User: The target is a DUF2267 domain-containing protein.

Target sequence: MDDNQFIDLVATRAGTSAEQATALTRATLTTLAERIDGGEARDLADQLPEALRPYAFGPGETAERFGLDVFVERVSGRAEVDVDQARDGVTAVLDVLREALAADAYEQVVAQLPGEFGEVADQSAPYVERTR

Starting minibinder: SSYPARRLEYYRKILQEALRTGKASKKEVRSWVREVLDLSAEEVDNEEAELFAQKLKDALEEPDFDKKDALKLALRLINYVDYEKAKQ

Advisor: All structures and binding effects here are computed, and would need experiments to confirm them.

User: What does tyrosine in place of the binder's Phe52 do?

Advisor: Predicted binding is essentially unchanged. In helix 3, phenylalanine rests against target Pro54 and Tyr55, while tyrosine keeps only Tyr55. Binder Arg76 also loses a hydrogen bond to the backbone of target Thr30. The starting sequence remains the working design.

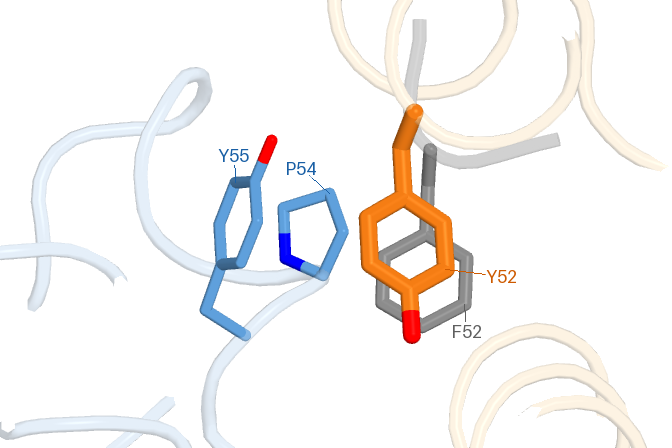
Tyrosine (orange) in place of Phe52 (gray), with target Pro54 and Tyr55 (blue). Throughout, dashed lines are the polar contacts of just the one model drawn; a bond that most other predictions lack is treated as absent in the text.

User: And tyrosine in place of Glu48?

Advisor: Predicted binding is improved, and this becomes the working design. The helix 3 glutamate lies against target Glu50, Ala51 and Pro54, putting two negative charges together. Tyrosine covers Glu50 and Ala51 with an uncharged ring, which may fit better in this design. Elsewhere, binder Tyr83 reaches target Arg42, and binder Lys72 loses its salt bridge to target Glu64.

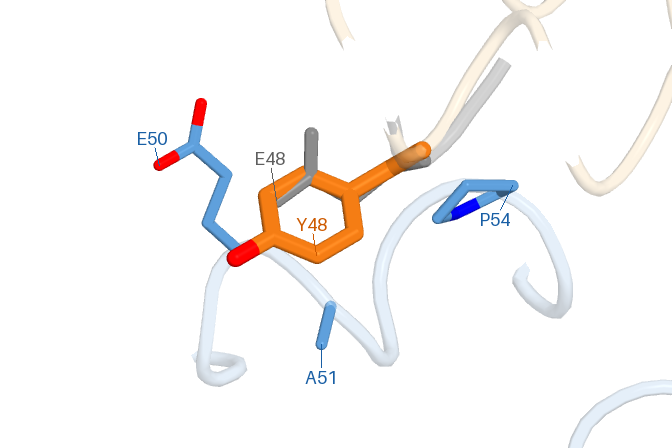
Tyrosine in place of Glu48, with target Glu50, Ala51 and Pro54.

User: What about phenylalanine in place of Tyr48, with glutamine in place of Lys87?

Advisor: The pair reduces predicted binding and is dropped. Phenylalanine keeps the ring's contacts and adds target Pro54. In helix 4, lysine sits near target Arg53, another positive charge, whereas glutamine just grazes target Asp46. Binder Tyr80 and Tyr83 lose target Arg53 and Ala45, respectively. This trial cannot separate the two edits.

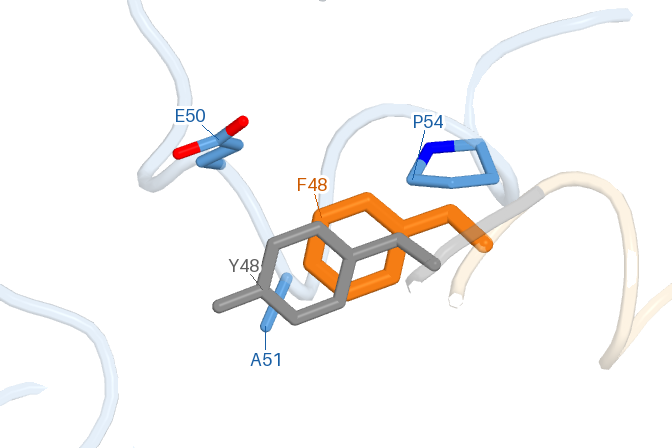
Phenylalanine in place of Tyr48, with target Glu50, Ala51 and Pro54.

User: How does proline in place of Arg76 fare?

Advisor: Predicted binding is greatly reduced, so arginine stays. Proline still touches target Phe57, Gly58 and Pro59, but lacks arginine's salt bridge to Glu34 and hydrogen bonds to the Thr30 and Phe57 backbone. The likelier problem is strain in binder helix 4, since proline cannot donate a helical hydrogen bond.

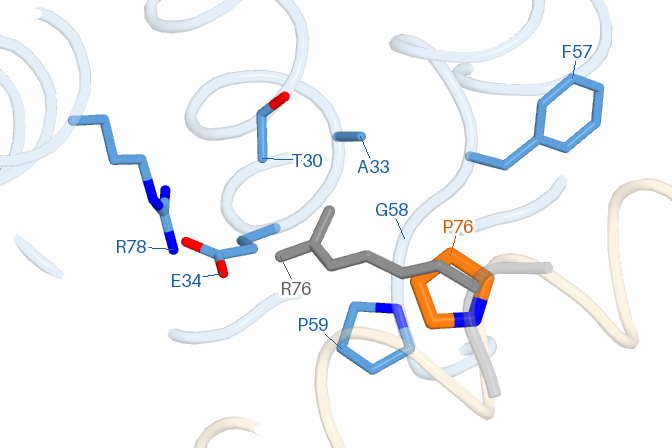
Proline in place of Arg76, with target Thr30, Glu34, Phe57, Gly58 and Pro59.

User: Methionine in place of Ser1, plus phenylalanine in place of Tyr80?

Advisor: Together they sharply reduce predicted binding, and neither is kept. Binder position 1, in a loop, has no lasting target contact either way. In helix 4, phenylalanine retains target Pro54 and Phe57 but loses Arg53, while binder Tyr83 stops resting against target Asp46. Tyr80's hydroxyl may matter, though it is not tested alone.

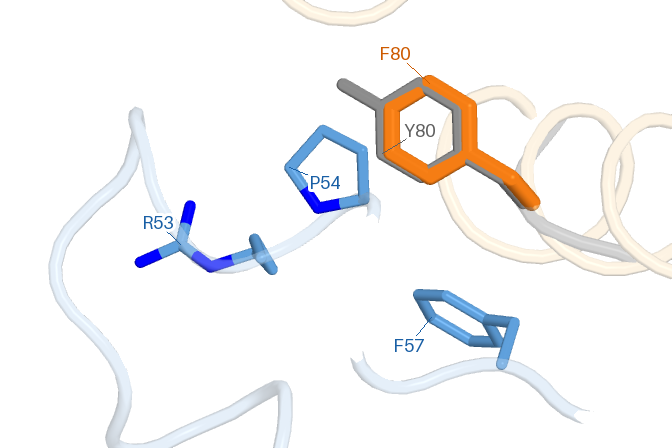
Phenylalanine in place of Tyr80, with target Arg53, Pro54 and Phe57.

User: What happens with leucine in place of Glu84?

Advisor: It improves predicted binding and joins the working design. The helix 4 glutamate only brushes target Arg53, and leucine has no persistent partner. The benefit may be indirect: leucine favors helices, and binder Lys87 trades its proximity to target Arg53 for a salt bridge with target Asp46.

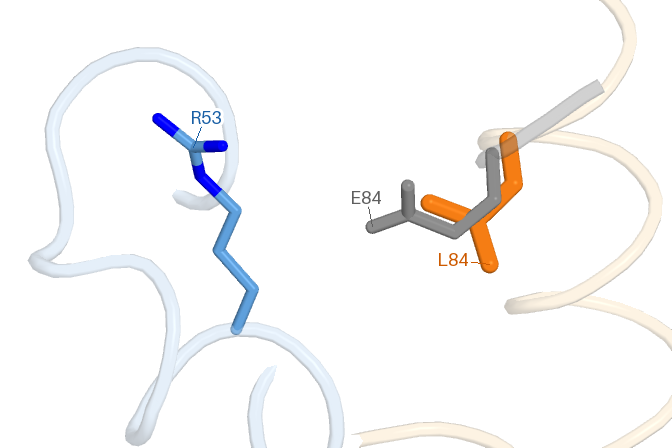
Leucine in place of Glu84, with target Arg53.

User: And valine in place of Lys72, with alanine in place of Tyr83?

Advisor: Predicted binding is reduced, so both helix 4 edits are discarded. Valine preserves the contact with target Pro59 and removes a positive charge near Arg74 and Arg78. Alanine keeps target Phe57 but gives up Arg42, Ala45 and a hydrogen bond to Asp46. Losing the tyrosine's reach is a plausible cause, though valine could contribute.

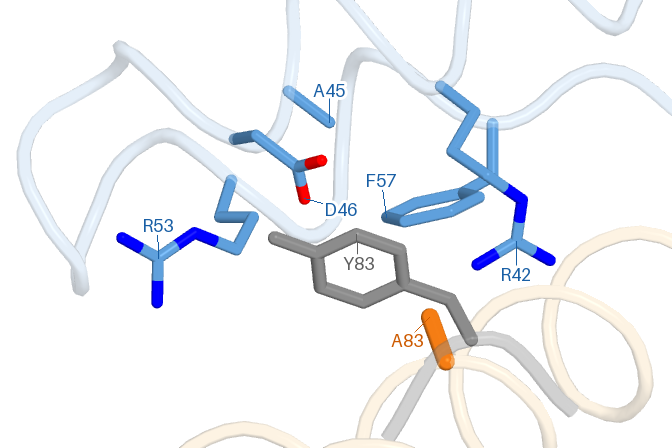
Alanine in place of Tyr83, with target Arg42, Ala45, Asp46 and Phe57.

User: What about alanine in place of Arg76?

Advisor: Predicted binding is improved, and alanine is carried forward. It sits against target Phe57 and Gly58, giving up arginine's hydrogen bonds and salt bridge. A positive charge near target Arg78 disappears, and binder Asp69 now pairs with that arginine. A small residue that supports the helix seems worth more here than the lost polar contacts.

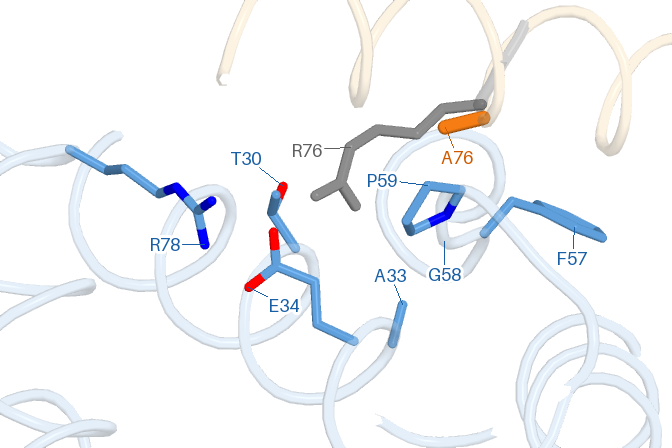
Alanine in place of Arg76, with target Glu34, Phe57, Gly58 and Arg78.

User: Tryptophan in place of both Asp69 and Tyr80?

Advisor: This greatly reduces predicted binding, and the working design stands. In helix 4, binder Trp69 leans on target Thr30 and Arg78 but forfeits the salt bridge. Binder Trp80 keeps target Pro54 and Phe57 while losing Arg53. Either loss, or the added bulk, could be responsible.

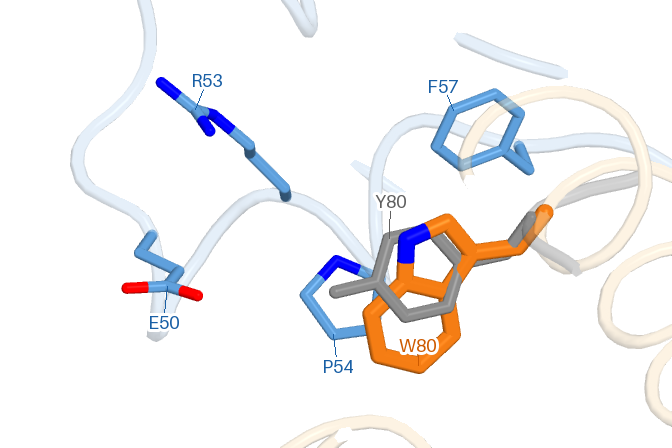
Tryptophan in place of Tyr80, with target Glu50, Arg53, Pro54 and Phe57.

User: How about lysine in place of Tyr48?

Advisor: Predicted binding is reduced, so tyrosine stays. Lysine touches target Glu50 and Ala51 but loses Pro54, and forms no salt bridge with Glu50 despite its opposite charge. A flexible chain may cover this patch less well than a ring.

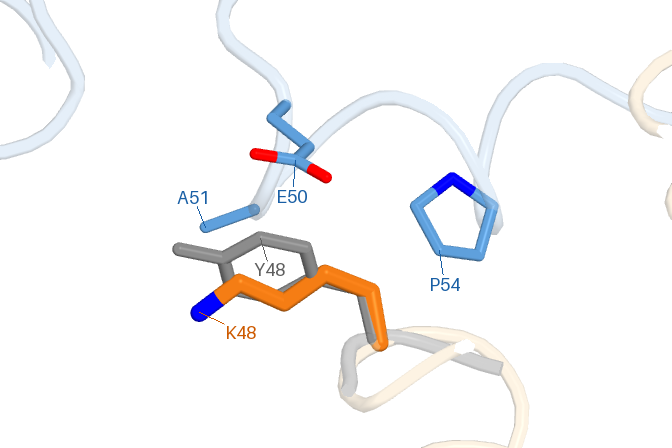
Lysine in place of Tyr48, with target Glu50, Ala51 and Pro54.

User: What does glutamate in place of both Lys55 and Asp69 do?

Advisor: Predicted binding is improved, and both enter the working design. In binder helix 3, Lys55 faces a like charge in target Arg26; glutamate forms a salt bridge there and a hydrogen bond to target Tyr55. Binder Glu69 keeps the bridge to target Arg78 without aspartate's closeness to target Glu34. Both appear to match charges better, so neither gets sole credit.

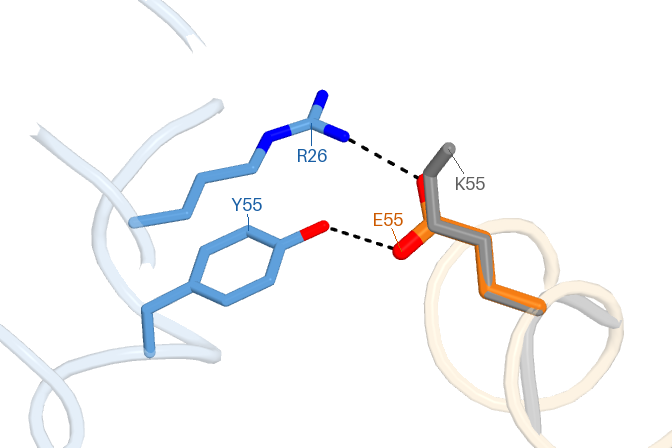
Glutamate in place of Lys55, with target Arg26 and Tyr55.

User: And aspartate in place of Ser25?

Advisor: Predicted binding is about the same, and serine stays. Neither side chain engages the target steadily from this binder loop, so the new charge probably has little to act on.

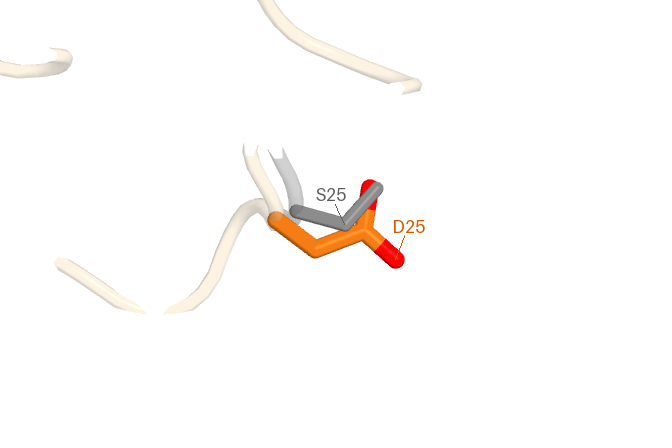
Aspartate in place of Ser25, with no target residue near enough to draw.

User: Leucine in place of both Ala76 and Tyr83?

Advisor: Predicted binding is severely reduced, and the pair is rejected. The variant cannot be placed reliably on the target, so its contacts are unknown. Leucine might crowd target Phe57 and Gly58 where alanine fits, and it cannot reproduce the tyrosine's hydrogen bond to target Asp46.

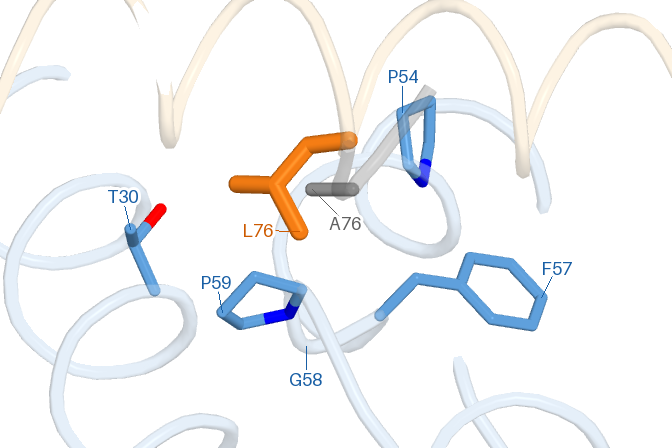
Leucine in place of Ala76, with target Thr30, Pro54, Phe57, Gly58 and Pro59.

User: What about lysine in place of Tyr48, with arginine in place of Tyr83?

Advisor: These greatly reduce predicted binding, so both tyrosines stay. No trustworthy bound arrangement emerges. The edits replace rings lying on target Glu50 and Ala51, and on Ala45 and Phe57, with flexible positive chains. Lysine alone is already unfavorable, leaving arginine's share uncertain.

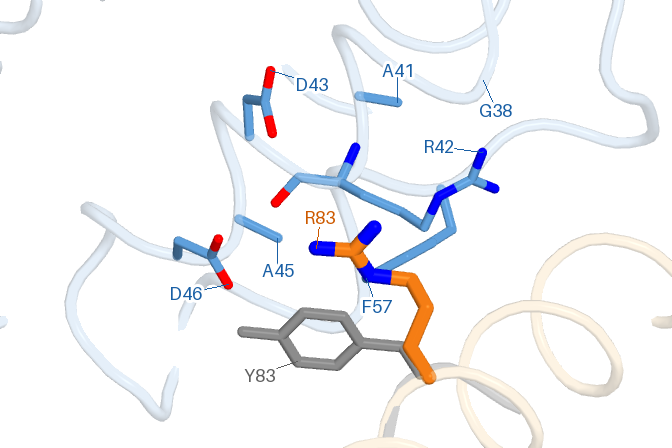
Arginine in place of Tyr83, overlaid on the earlier design's pose, with target Arg42, Ala45, Asp46 and Phe57.

User: How does tyrosine in place of Phe52 fare in this working design?

Advisor: It leaves predicted binding effectively unchanged and is not adopted. Both rings meet target Pro54 and Tyr55, and the hydroxyl appears to add nothing.

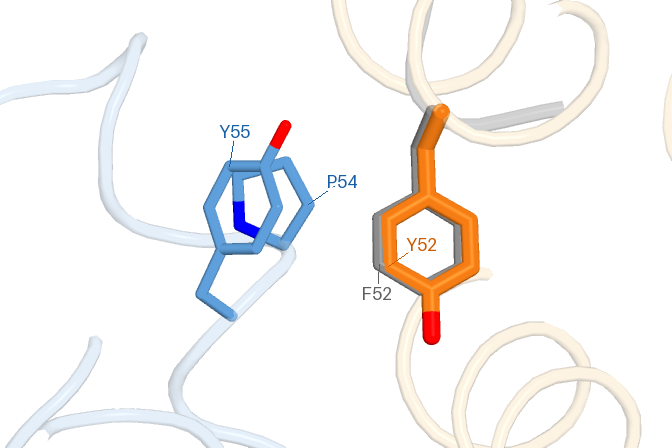
Tyrosine in place of Phe52, with target Pro54 and Tyr55.

User: Valine in place of Gln16?

Advisor: Predicted binding holds about level, and glutamine is retained. From helix 1 it only skims target Pro59, and valine makes no regular contact, so little seems to be at stake.

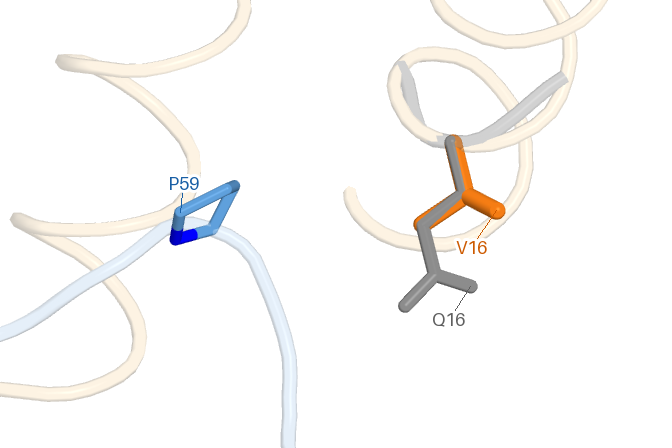
Valine in place of Gln16, with target Pro59.

User: And phenylalanine in place of Tyr48, on its own?

Advisor: Predicted binding is essentially unchanged, and tyrosine stays. Both rings cover target Glu50 and Ala51, so the hydroxyl looks dispensable. This points toward binder Gln87 as the liability in the earlier pairing, although the working design has since changed.

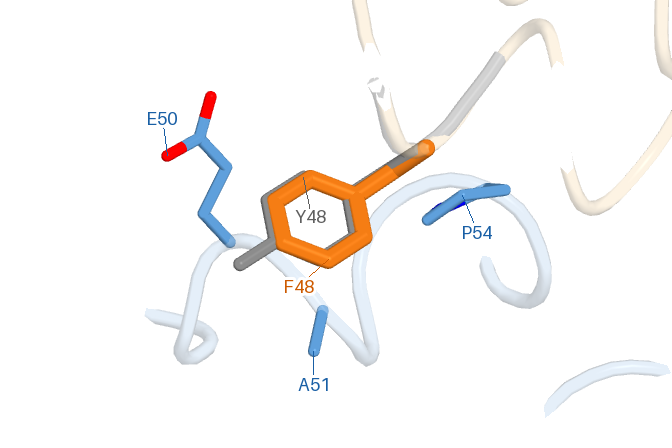
Phenylalanine in place of Tyr48, with target Glu50, Ala51 and Pro54.

User: What about serine in place of Asn46, with glutamate in place of Tyr48?

Advisor: There is no clear change in predicted binding, and neither edit is kept. In a binder loop, serine loses asparagine's faint contact with target Glu50. Glutamate swaps target Ala51 for Pro54 and again lies against the like-charged Glu50. The contacts do not explain why this is tolerated, which cautions against attributing tyrosine's earlier gain simply to charge.

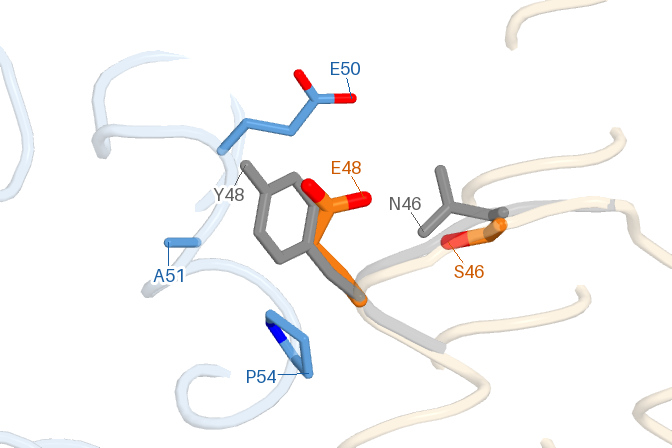
Glutamate in place of Tyr48 and serine in place of Asn46, with target Glu50, Ala51 and Pro54.

User: Which design is best overall?

Advisor: The working design with Tyr48, Glu55, Glu69, Ala76 and Leu84. Its predicted binding is greatly improved over the start, and its interface is modelled with confidence.

Final sequence: SSYPARRLEYYRKILQEALRTGKASKKEVRSWVREVLDLSAEEVDNEYAELFAQELKDALEEPDFDKKEALKLALALINYVDYLKAKQ

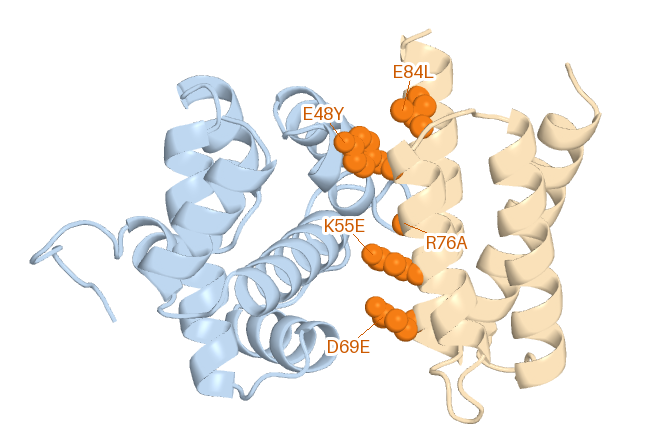
The final complex, with the target pale blue, the binder pale orange and side chains that differ from the start as orange spheres.

User: What does this target want from a binder?

Advisor: The predictions favor a helix laid along the target's loop from Phe57 to Pro59, using binder Leu75, Asn79 and a small, helix-friendly residue at 76. Tyrosine appears preferred at binder 80, against target Arg53, Pro54 and Phe57, and at binder 83, where it also hydrogen-bonds to target Asp46. That evidence comes from paired edits. On binder helix 3, either phenylalanine or tyrosine serves at 48 and 52.

Around these rings, the predictions favor complementary charges: binder Glu55, Glu69 and Lys87 opposite target Arg26, Arg78 and Asp46, with leucine at binder 84 perhaps helping indirectly. They disfavor proline at binder 76, lysine at 48, and the tested combinations that replace Tyr80 or Tyr83.